# Substitutions in a minibinder against the RecR Toprim domain

The target is the Toprim domain of recombination protein RecR from Rhodopirellula baltica.

Target sequence: TRLCVVEQPRDLLSLDASGVYSGLYHVLLGRIAPLDGITPDQLTIDSLVERVRTGNFSEIIMATNPTVEGDGTSLYLSNLMQEFPVEITRLARGIT

Starting binder sequence: QRRETLTFRMSENALEVLAKLIARLAQVDIRAEGGRIEFTLEAPEDMSDEEFDELIEEAEKQL

Here is the predicted structure of the unmutated complex.
């Protein structure tokens, strides 16, 4: 079972419309942005971790936006969940 | 633990409702496929059945 992590509900709409992923989503309601005062405790990160810890997911797909902050958020989450028996991958968005 | 599943067409209203539910309920399971979105909502332990019912009714009214 896969879980796709996005920053905002509108990102979910964009991904579904593109057809690249259908299934379960987790919405963070933001990104980690220290210069803007946005820290991990302001996002739904605790809920995500508990959901993955107690669930039976095989893959967590990081689909945060292709920005410095989005990449940083995905890295933070990957480190939090690296001990879990799940594969963490990155959705190819914003192909260079 | 009370669980309710709501299914709607993907729309701006559905996205607004989703954001409000995530803010209120810590645990909202979301499935999307083919322009439809399904929310499975789990009532927190500190929320009464009546409060949960009202939240569900309010969400449905906005859609």
């Amino acid at each position: 079972t896969r879980l796709c992590v996005v920053e905002q509900p509108r990102d979910l709409l964009s991904l579904d419309a593109s057809g690249v992923y259908s299934g379960l989503y987790h919405v963070l309601l933001g990104r980690i942005a220290p210069l803007d005062g946005i820290t991990p405790d302001q996002l739904t990160i605790d809920s995500l971790v508990e959901r993955v810890r107690t669930g039976n997911f095989s893959e967590i797909i990081m689909a945060t936006n292709p920005t410095v902050e989005g990449d940083g958020t995905s890295l933070y989450l990957s480190n939090l969940m690296q001990e879990f028996p799940v594969e963490i991958t990155r959705l190819a968005r914003g192909i260079t | 633990q009370r669980r309710e599943t709501l299914t709607f067409r993907m729309s701006e209203n559905a996205l607004e409702v989703l954001a409000k539910l995530i803010a209120r309920l810590a645990q909202v399971d979301i499935r999307a496929e083919g322009g439809r979105i399904e929310f499975t909502l789990e009532a927190p332990e500190d929320m009464s059945d009546e409060e949960f019912d009202e939240l569900i009714e309010e969400a449905e009214k906005q859609l």

However plausible, the structures and binding effects described here are computed, not measured.

1. How well does the starting binder, our first baseline, bind after Ala19 to Val, Ala32 to Glu and Glu33 to Gln? Ala19 grazes target Pro9 and Leu29, Ala32 rests against target Asp16 and Tyr25, and Glu33 contacts target Asp16 and Ser22. Predicted binding is far weaker, with no reliable pose. Glu32 may be repelled by the target's Asp16.

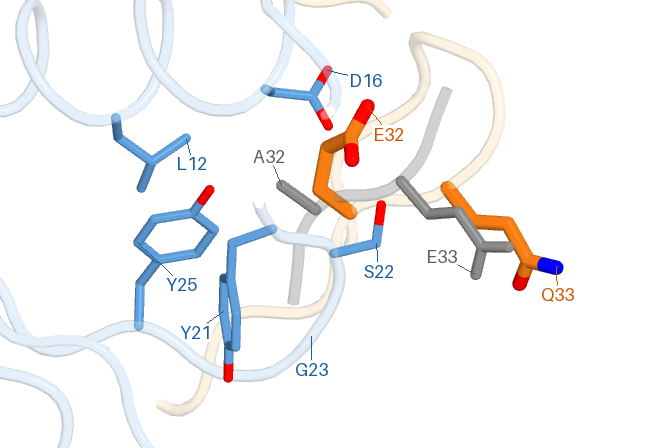
Ala32 to Glu and Glu33 to Gln overlaid on the baseline pose, with old side chains gray, new ones orange and target residues, including Asp16 and Tyr25, blue. Here and below, any dashes link polar atoms that lie close in one sampled model; the text follows the consensus of the predictions, so the two can differ.

2. Can I order Glu16 to Asp, Ile22 to Val and Arg24 to Ala without losing binding? Of these first-helix residues, only Ile22 steadily touches the target, at Val27 and Leu29. Yes, binding is expected to hold steady, and the baseline stays. Valine keeps only target Leu29, suggesting the other contact is dispensable.

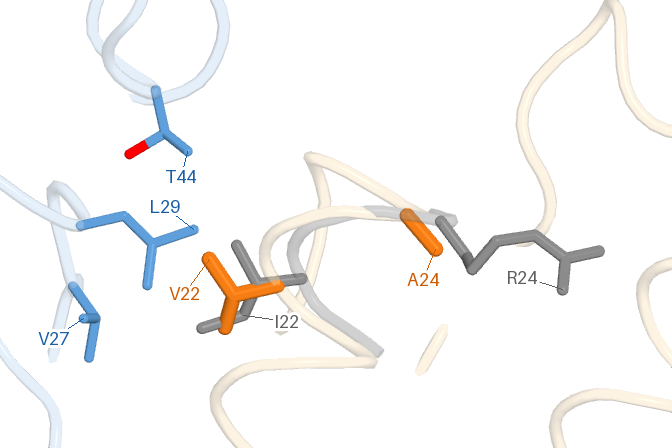
Ile22 to Val and Arg24 to Ala, with target Val27, Leu29 and Thr44.

3. What's the verdict on Leu15 to Phe, Gln27 to Arg and Ala32 to Gln? Leu15 lies against target Pro9, Arg10 and Leu13, Gln27 brushes target Ser47, and Ala32 meets target Asp16 and Tyr25. The prediction is strongly unfavorable, and no convincing complex forms. Larger side chains may crowd the snug sites at binder positions 15 and 32.

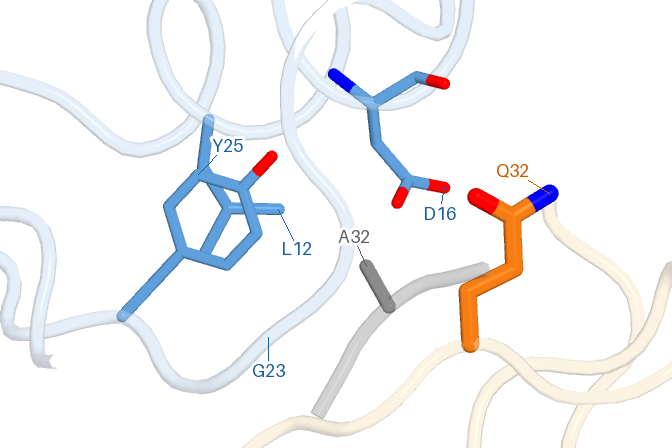
Ala32 to Gln, with target Leu12, Asp16 and Tyr25.

4. In what direction, if any, would Ala19 to Val, Ala26 to Val and Ile30 to Phe move binding? Ala19 skims target Pro9 and Leu29, while the backbones of Ala26 and Ile30 hydrogen-bond to target Ser47 and Tyr25, respectively. Downward, by prediction. Val19 and Phe30 add packing, but binder Met10 loses some and Asp29 loses its salt bridge to target Arg51. Extra bulk may unsettle the fit.

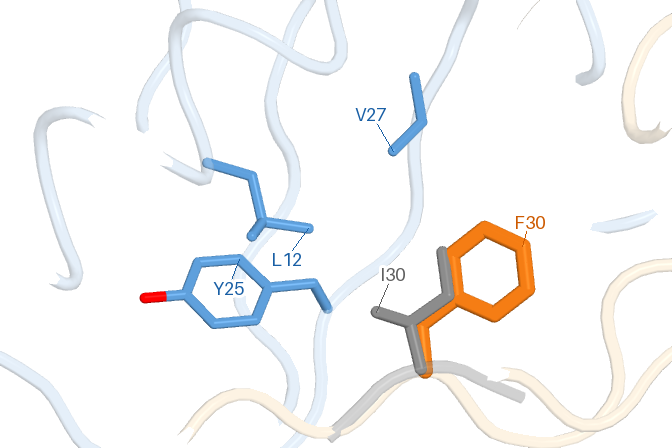
Ile30 to Phe, with target Leu12, Tyr25 and Val27.

5. After Leu6 to Arg, Ala26 to Gly and Ala32 to Val, how well does the design bind? Leu6 has no steady contact, Ala26 hydrogen-bonds to target Ser47, and Ala32 sits against target Asp16 and Tyr25. It is predicted to bind better and becomes the baseline. Val32 keeps those partners, Gly26 only grazes the target, and binder Leu15 gains target Leu12. Valine suits strands and may fill this site better, though its effect is not isolated.

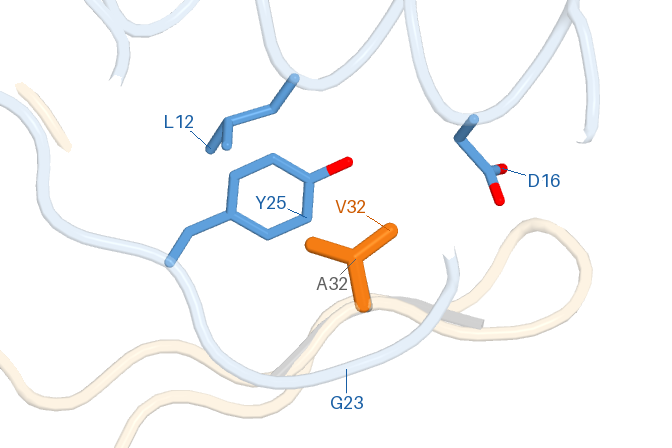
Ala32 to Val, with target Leu12, Asp16 and Tyr25.

6. Can I safely order Val32 to Glu, Glu33 to Met and Gly34 to Tyr? Val32 leans on target Asp16 and Tyr25, Glu33 meets target Ser22, and Gly34 skims target Asp16. No, predicted binding drops sharply, leaving no dependable pose. An acid beside the target's Asp16 is again a plausible cause.

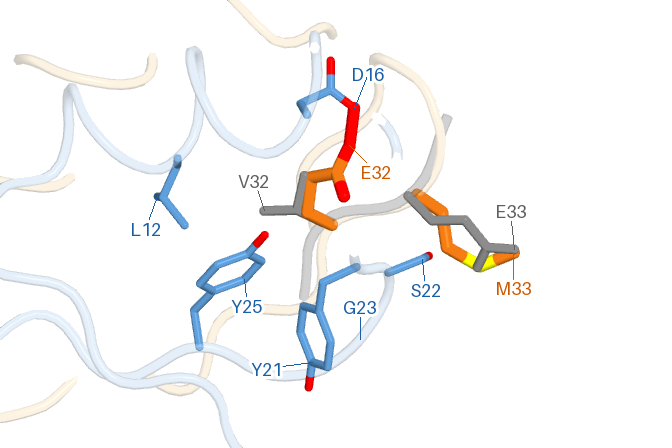
Val32 to Glu and Glu33 to Met, with target Asp16, Ser22 and Tyr25.

7. What's the binding verdict on Glu12 to Tyr and Gly35 to Tyr? Helical Glu12 forms a salt bridge with target Arg10, and the loop backbone at Gly35 hydrogen-bonds to target Asp16. Unfavorable, with much weaker modelled binding. Tyr12 trades the bridge for contact with target Leu13, while Tyr35 keeps the backbone bond. Lost charge pairing or loop strain could be responsible.

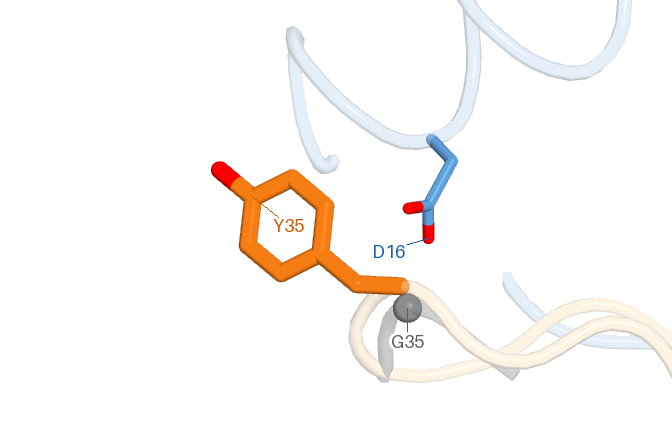
Gly35 to Tyr, with target Asp16.

8. Which way, if any, would Ala19 to Leu and Ile22 to Val move binding? Ala19 just reaches target Pro9, and Ile22 contacts target Val27 and Leu29. Steeply downward in the prediction, with no trustworthy pose. Since Val22 is tolerated in variant 2, crowding by Leu19 is the likelier cause.

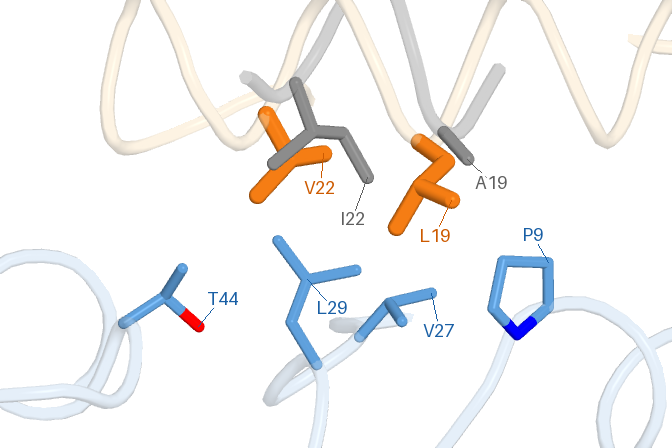
Ala19 to Leu and Ile22 to Val, with target Pro9, Val27 and Leu29.

9. How does binding fare after Glu12 to Ile, Asp29 to Pro and Val32 to Gly? The acids pair with target Arg10 and Arg51, respectively, and Val32 touches target Asp16 and Tyr25. It is predicted to be far weaker. Both salt bridges vanish, and Gly32 retains only a backbone hydrogen bond to target Gly23. Proline and glycine may also destabilize the binder's strand.

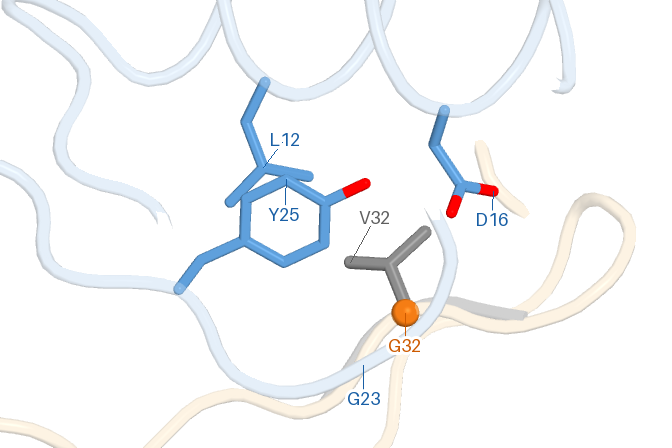
Val32 to Gly, with target Asp16, Gly23 and Tyr25.

10. Can I order Met10 to Phe, Glu12 to Tyr and Asp29 to Arg without worry? Loop residue Met10 rests on target Leu12 and Leu13, while the acids pair with target Arg10 and Arg51. No, expect a large drop in binding. No reliable pose emerges, perhaps because both acids are gone and Arg29 would face the target's positive Arg51.

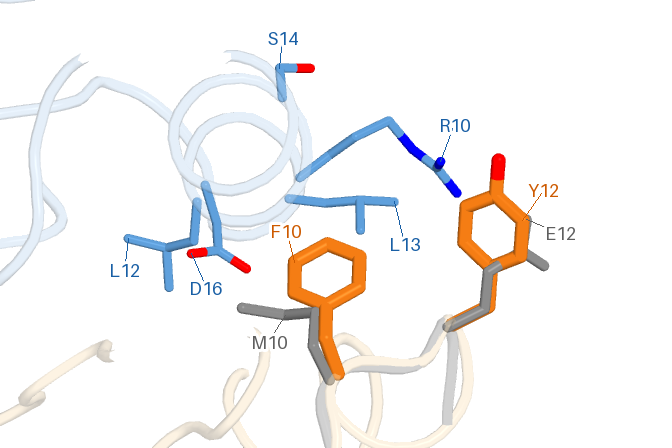
Met10 to Phe and Glu12 to Tyr overlaid on the baseline pose, with target Arg10, Leu12 and Leu13.

11. What's the verdict on Glu12 to Gln, Ile30 to Leu and Glu33 to Ser? The original residues contact target Arg10, Tyr25 and Ser22, respectively. Unfavorable, with weaker predicted binding. Leu30 preserves the strand contacts and Ser33 touches only lightly, while neutral Gln12 loses the salt bridge, suggesting that charge matters there.

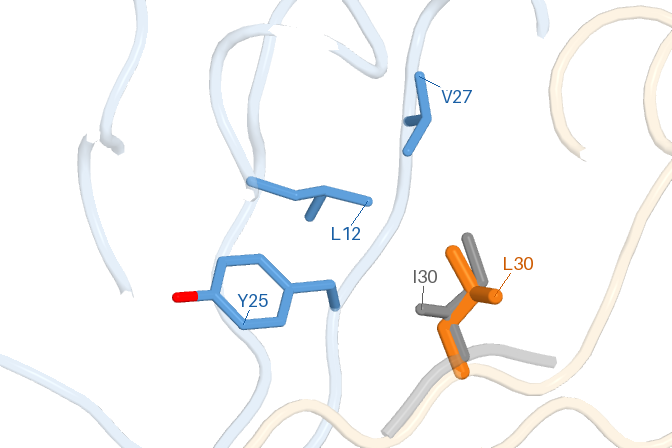
Ile30 to Leu, with target Leu12, Tyr25 and Val27.

12. In what direction, if any, would Met10 to Ile, Ile22 to Val and Gly26 to Ser move binding? Met10 touches target Leu12 and Leu13, Ile22 meets target Val27 and Leu29, and Gly26 brushes target Thr44 and Ser47. Upward, by prediction, making this the baseline. The substituted positions shed contacts and binder Asp29 loses its salt bridge, but Gln27 gains hydrogen bonds to the target's His26 and Val27 backbone. The strand may settle into a better fit.

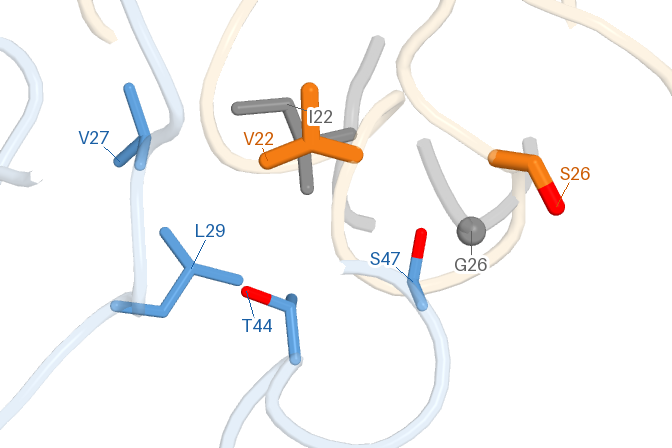
Ile22 to Val and Gly26 to Ser, with target Val27, Leu29 and Ser47.

13. After Gln27 to Val and Val32 to Ile, how well does the design bind? Gln27 hydrogen-bonds to target His26, Val27 and Arg51, and Val32 nestles among target Leu12, Asp16 and Tyr25. Far less well, according to the prediction, which finds no convincing pose. Valine cannot make glutamine's side-chain hydrogen bonds, and Ile32 may overfill its site.

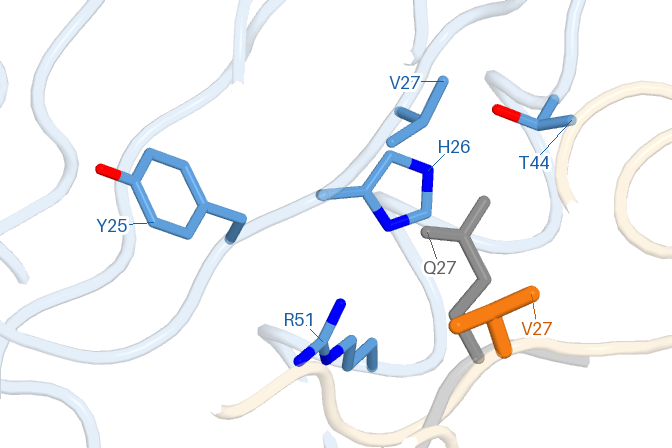
Gln27 to Val overlaid on the baseline pose, with target His26, Val27 and Arg51.

14. Can I order Phe8 to Leu and Ser11 to Lys without losing binding? Neither Phe8, in the first strand, nor Ser11, in the following loop, steadily touches the target. Yes, predicted binding improves greatly, and this becomes the baseline. The new residues make no steady contact either, so contacts do not explain the gain.

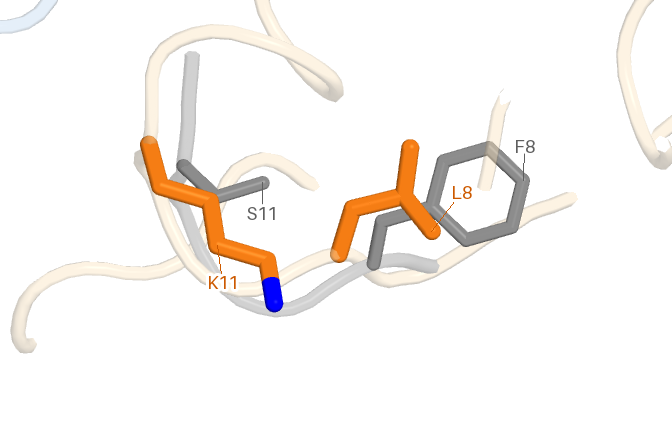
Phe8 to Leu and Ser11 to Lys, with no target residue near enough to draw.

15. What's the binding verdict on Ile10 to Met, Gln27 to Lys and Glu57 to Asp? Ile10 touches target Leu13, Gln27 engages target His26, Val27 and Arg51, and second-helix Glu57 has no steady contact. Unfavorable, with far weaker computed binding. Met10 broadens its packing and binder Asp29 regains its salt bridge, but Lys27 disengages. Losing glutamine's hydrogen bonds probably outweighs those gains.

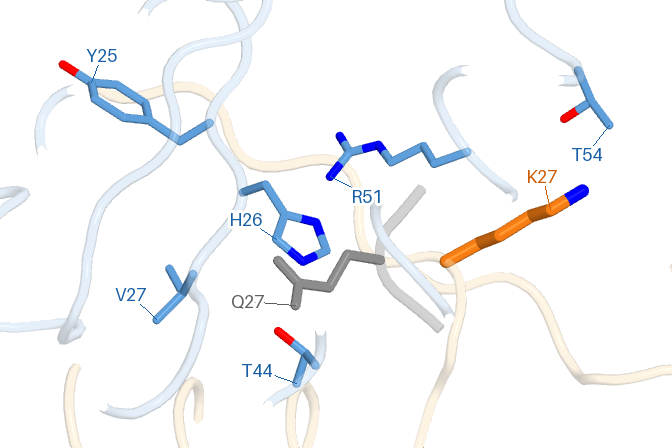
Gln27 to Lys, with target His26, Val27 and Arg51.

16. Which way, if any, would Ile10 to Arg, Leu18 to Tyr and Ala19 to Ser move binding? Ile10 rests on target Leu13, and the other two on target Pro9. Predicted binding moves sharply downward. The binder's Arg10 pairs with target Asp16, but the pose shifts, Tyr18 and Ser19 leave target Pro9, and Gln27 loses target His26. The proline ring may need nonpolar neighbors.

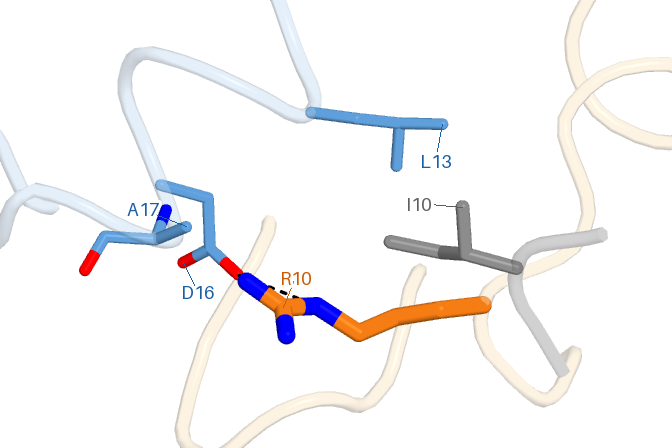
Ile10 to Arg, with target Leu13, Asp16 and Ala17.

17. How well does the design bind after Ala14 to Gly, Ser26 to Gly and Glu33 to Arg? Ala14 has no steady contact, while Ser26 and Glu33 graze target Ser47 and Asp16, respectively. Much less well, by prediction. Despite some new contacts, binder Ile10 and Ala19 lose their packing, and Gln27 loses its hydrogen bond to target His26. The glycines may loosen the helix and strand.

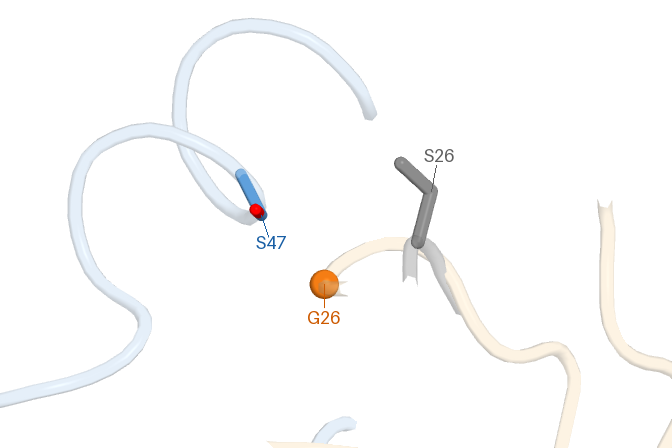
Ser26 to Gly, with target Ser47.

The best design is variant 14, predicted to bind far better than the start. It carries Leu6 to Arg, Phe8 to Leu, Met10 to Ile, Ser11 to Lys, Ile22 to Val, Ala26 to Ser and Ala32 to Val.

Final binder sequence: QRRETRTLRIKENALEVLAKLVARLSQVDIRVEGGRIEFTLEAPEDMSDEEFDELIEEAEKQL

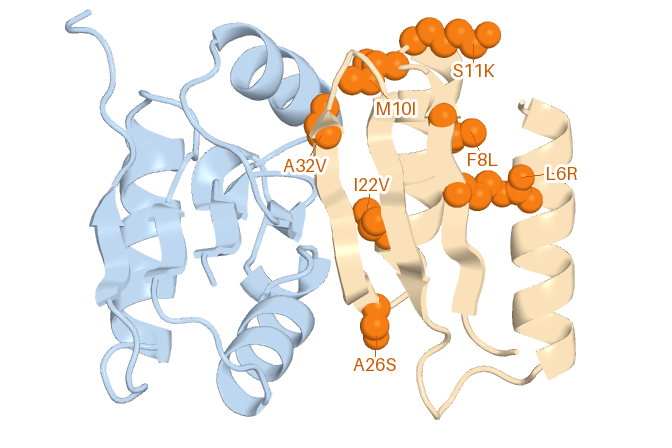
The final complex, with the target pale blue, the binder pale orange and side chains that differ from the start as orange spheres.

The predictions favor a binder that holds this target with a helix and a strand, although grouped substitutions make each position's preference an inference. On the helix, they favor acidic Glu12 opposite target Arg10, nonpolar Leu15, Leu18 and small Ala19 around target Pro9, and valine or isoleucine at 22 against target Leu29. Nearby, Ile10 covers target Leu13. On the strand, they favor Gln27 for hydrogen bonds to target His26 and Val27, Ile30 pairing its backbone with target Tyr25, and compact Val32 among target Leu12, Asp16 and Tyr25. Leu8 and Lys11 are favored together despite lacking steady target contacts.

The predictions disfavor variants that remove the binder's acid at 12, enlarge Ala19, replace Gln27, or put glycine or anything larger than valine at 32, even when contacts appear elsewhere.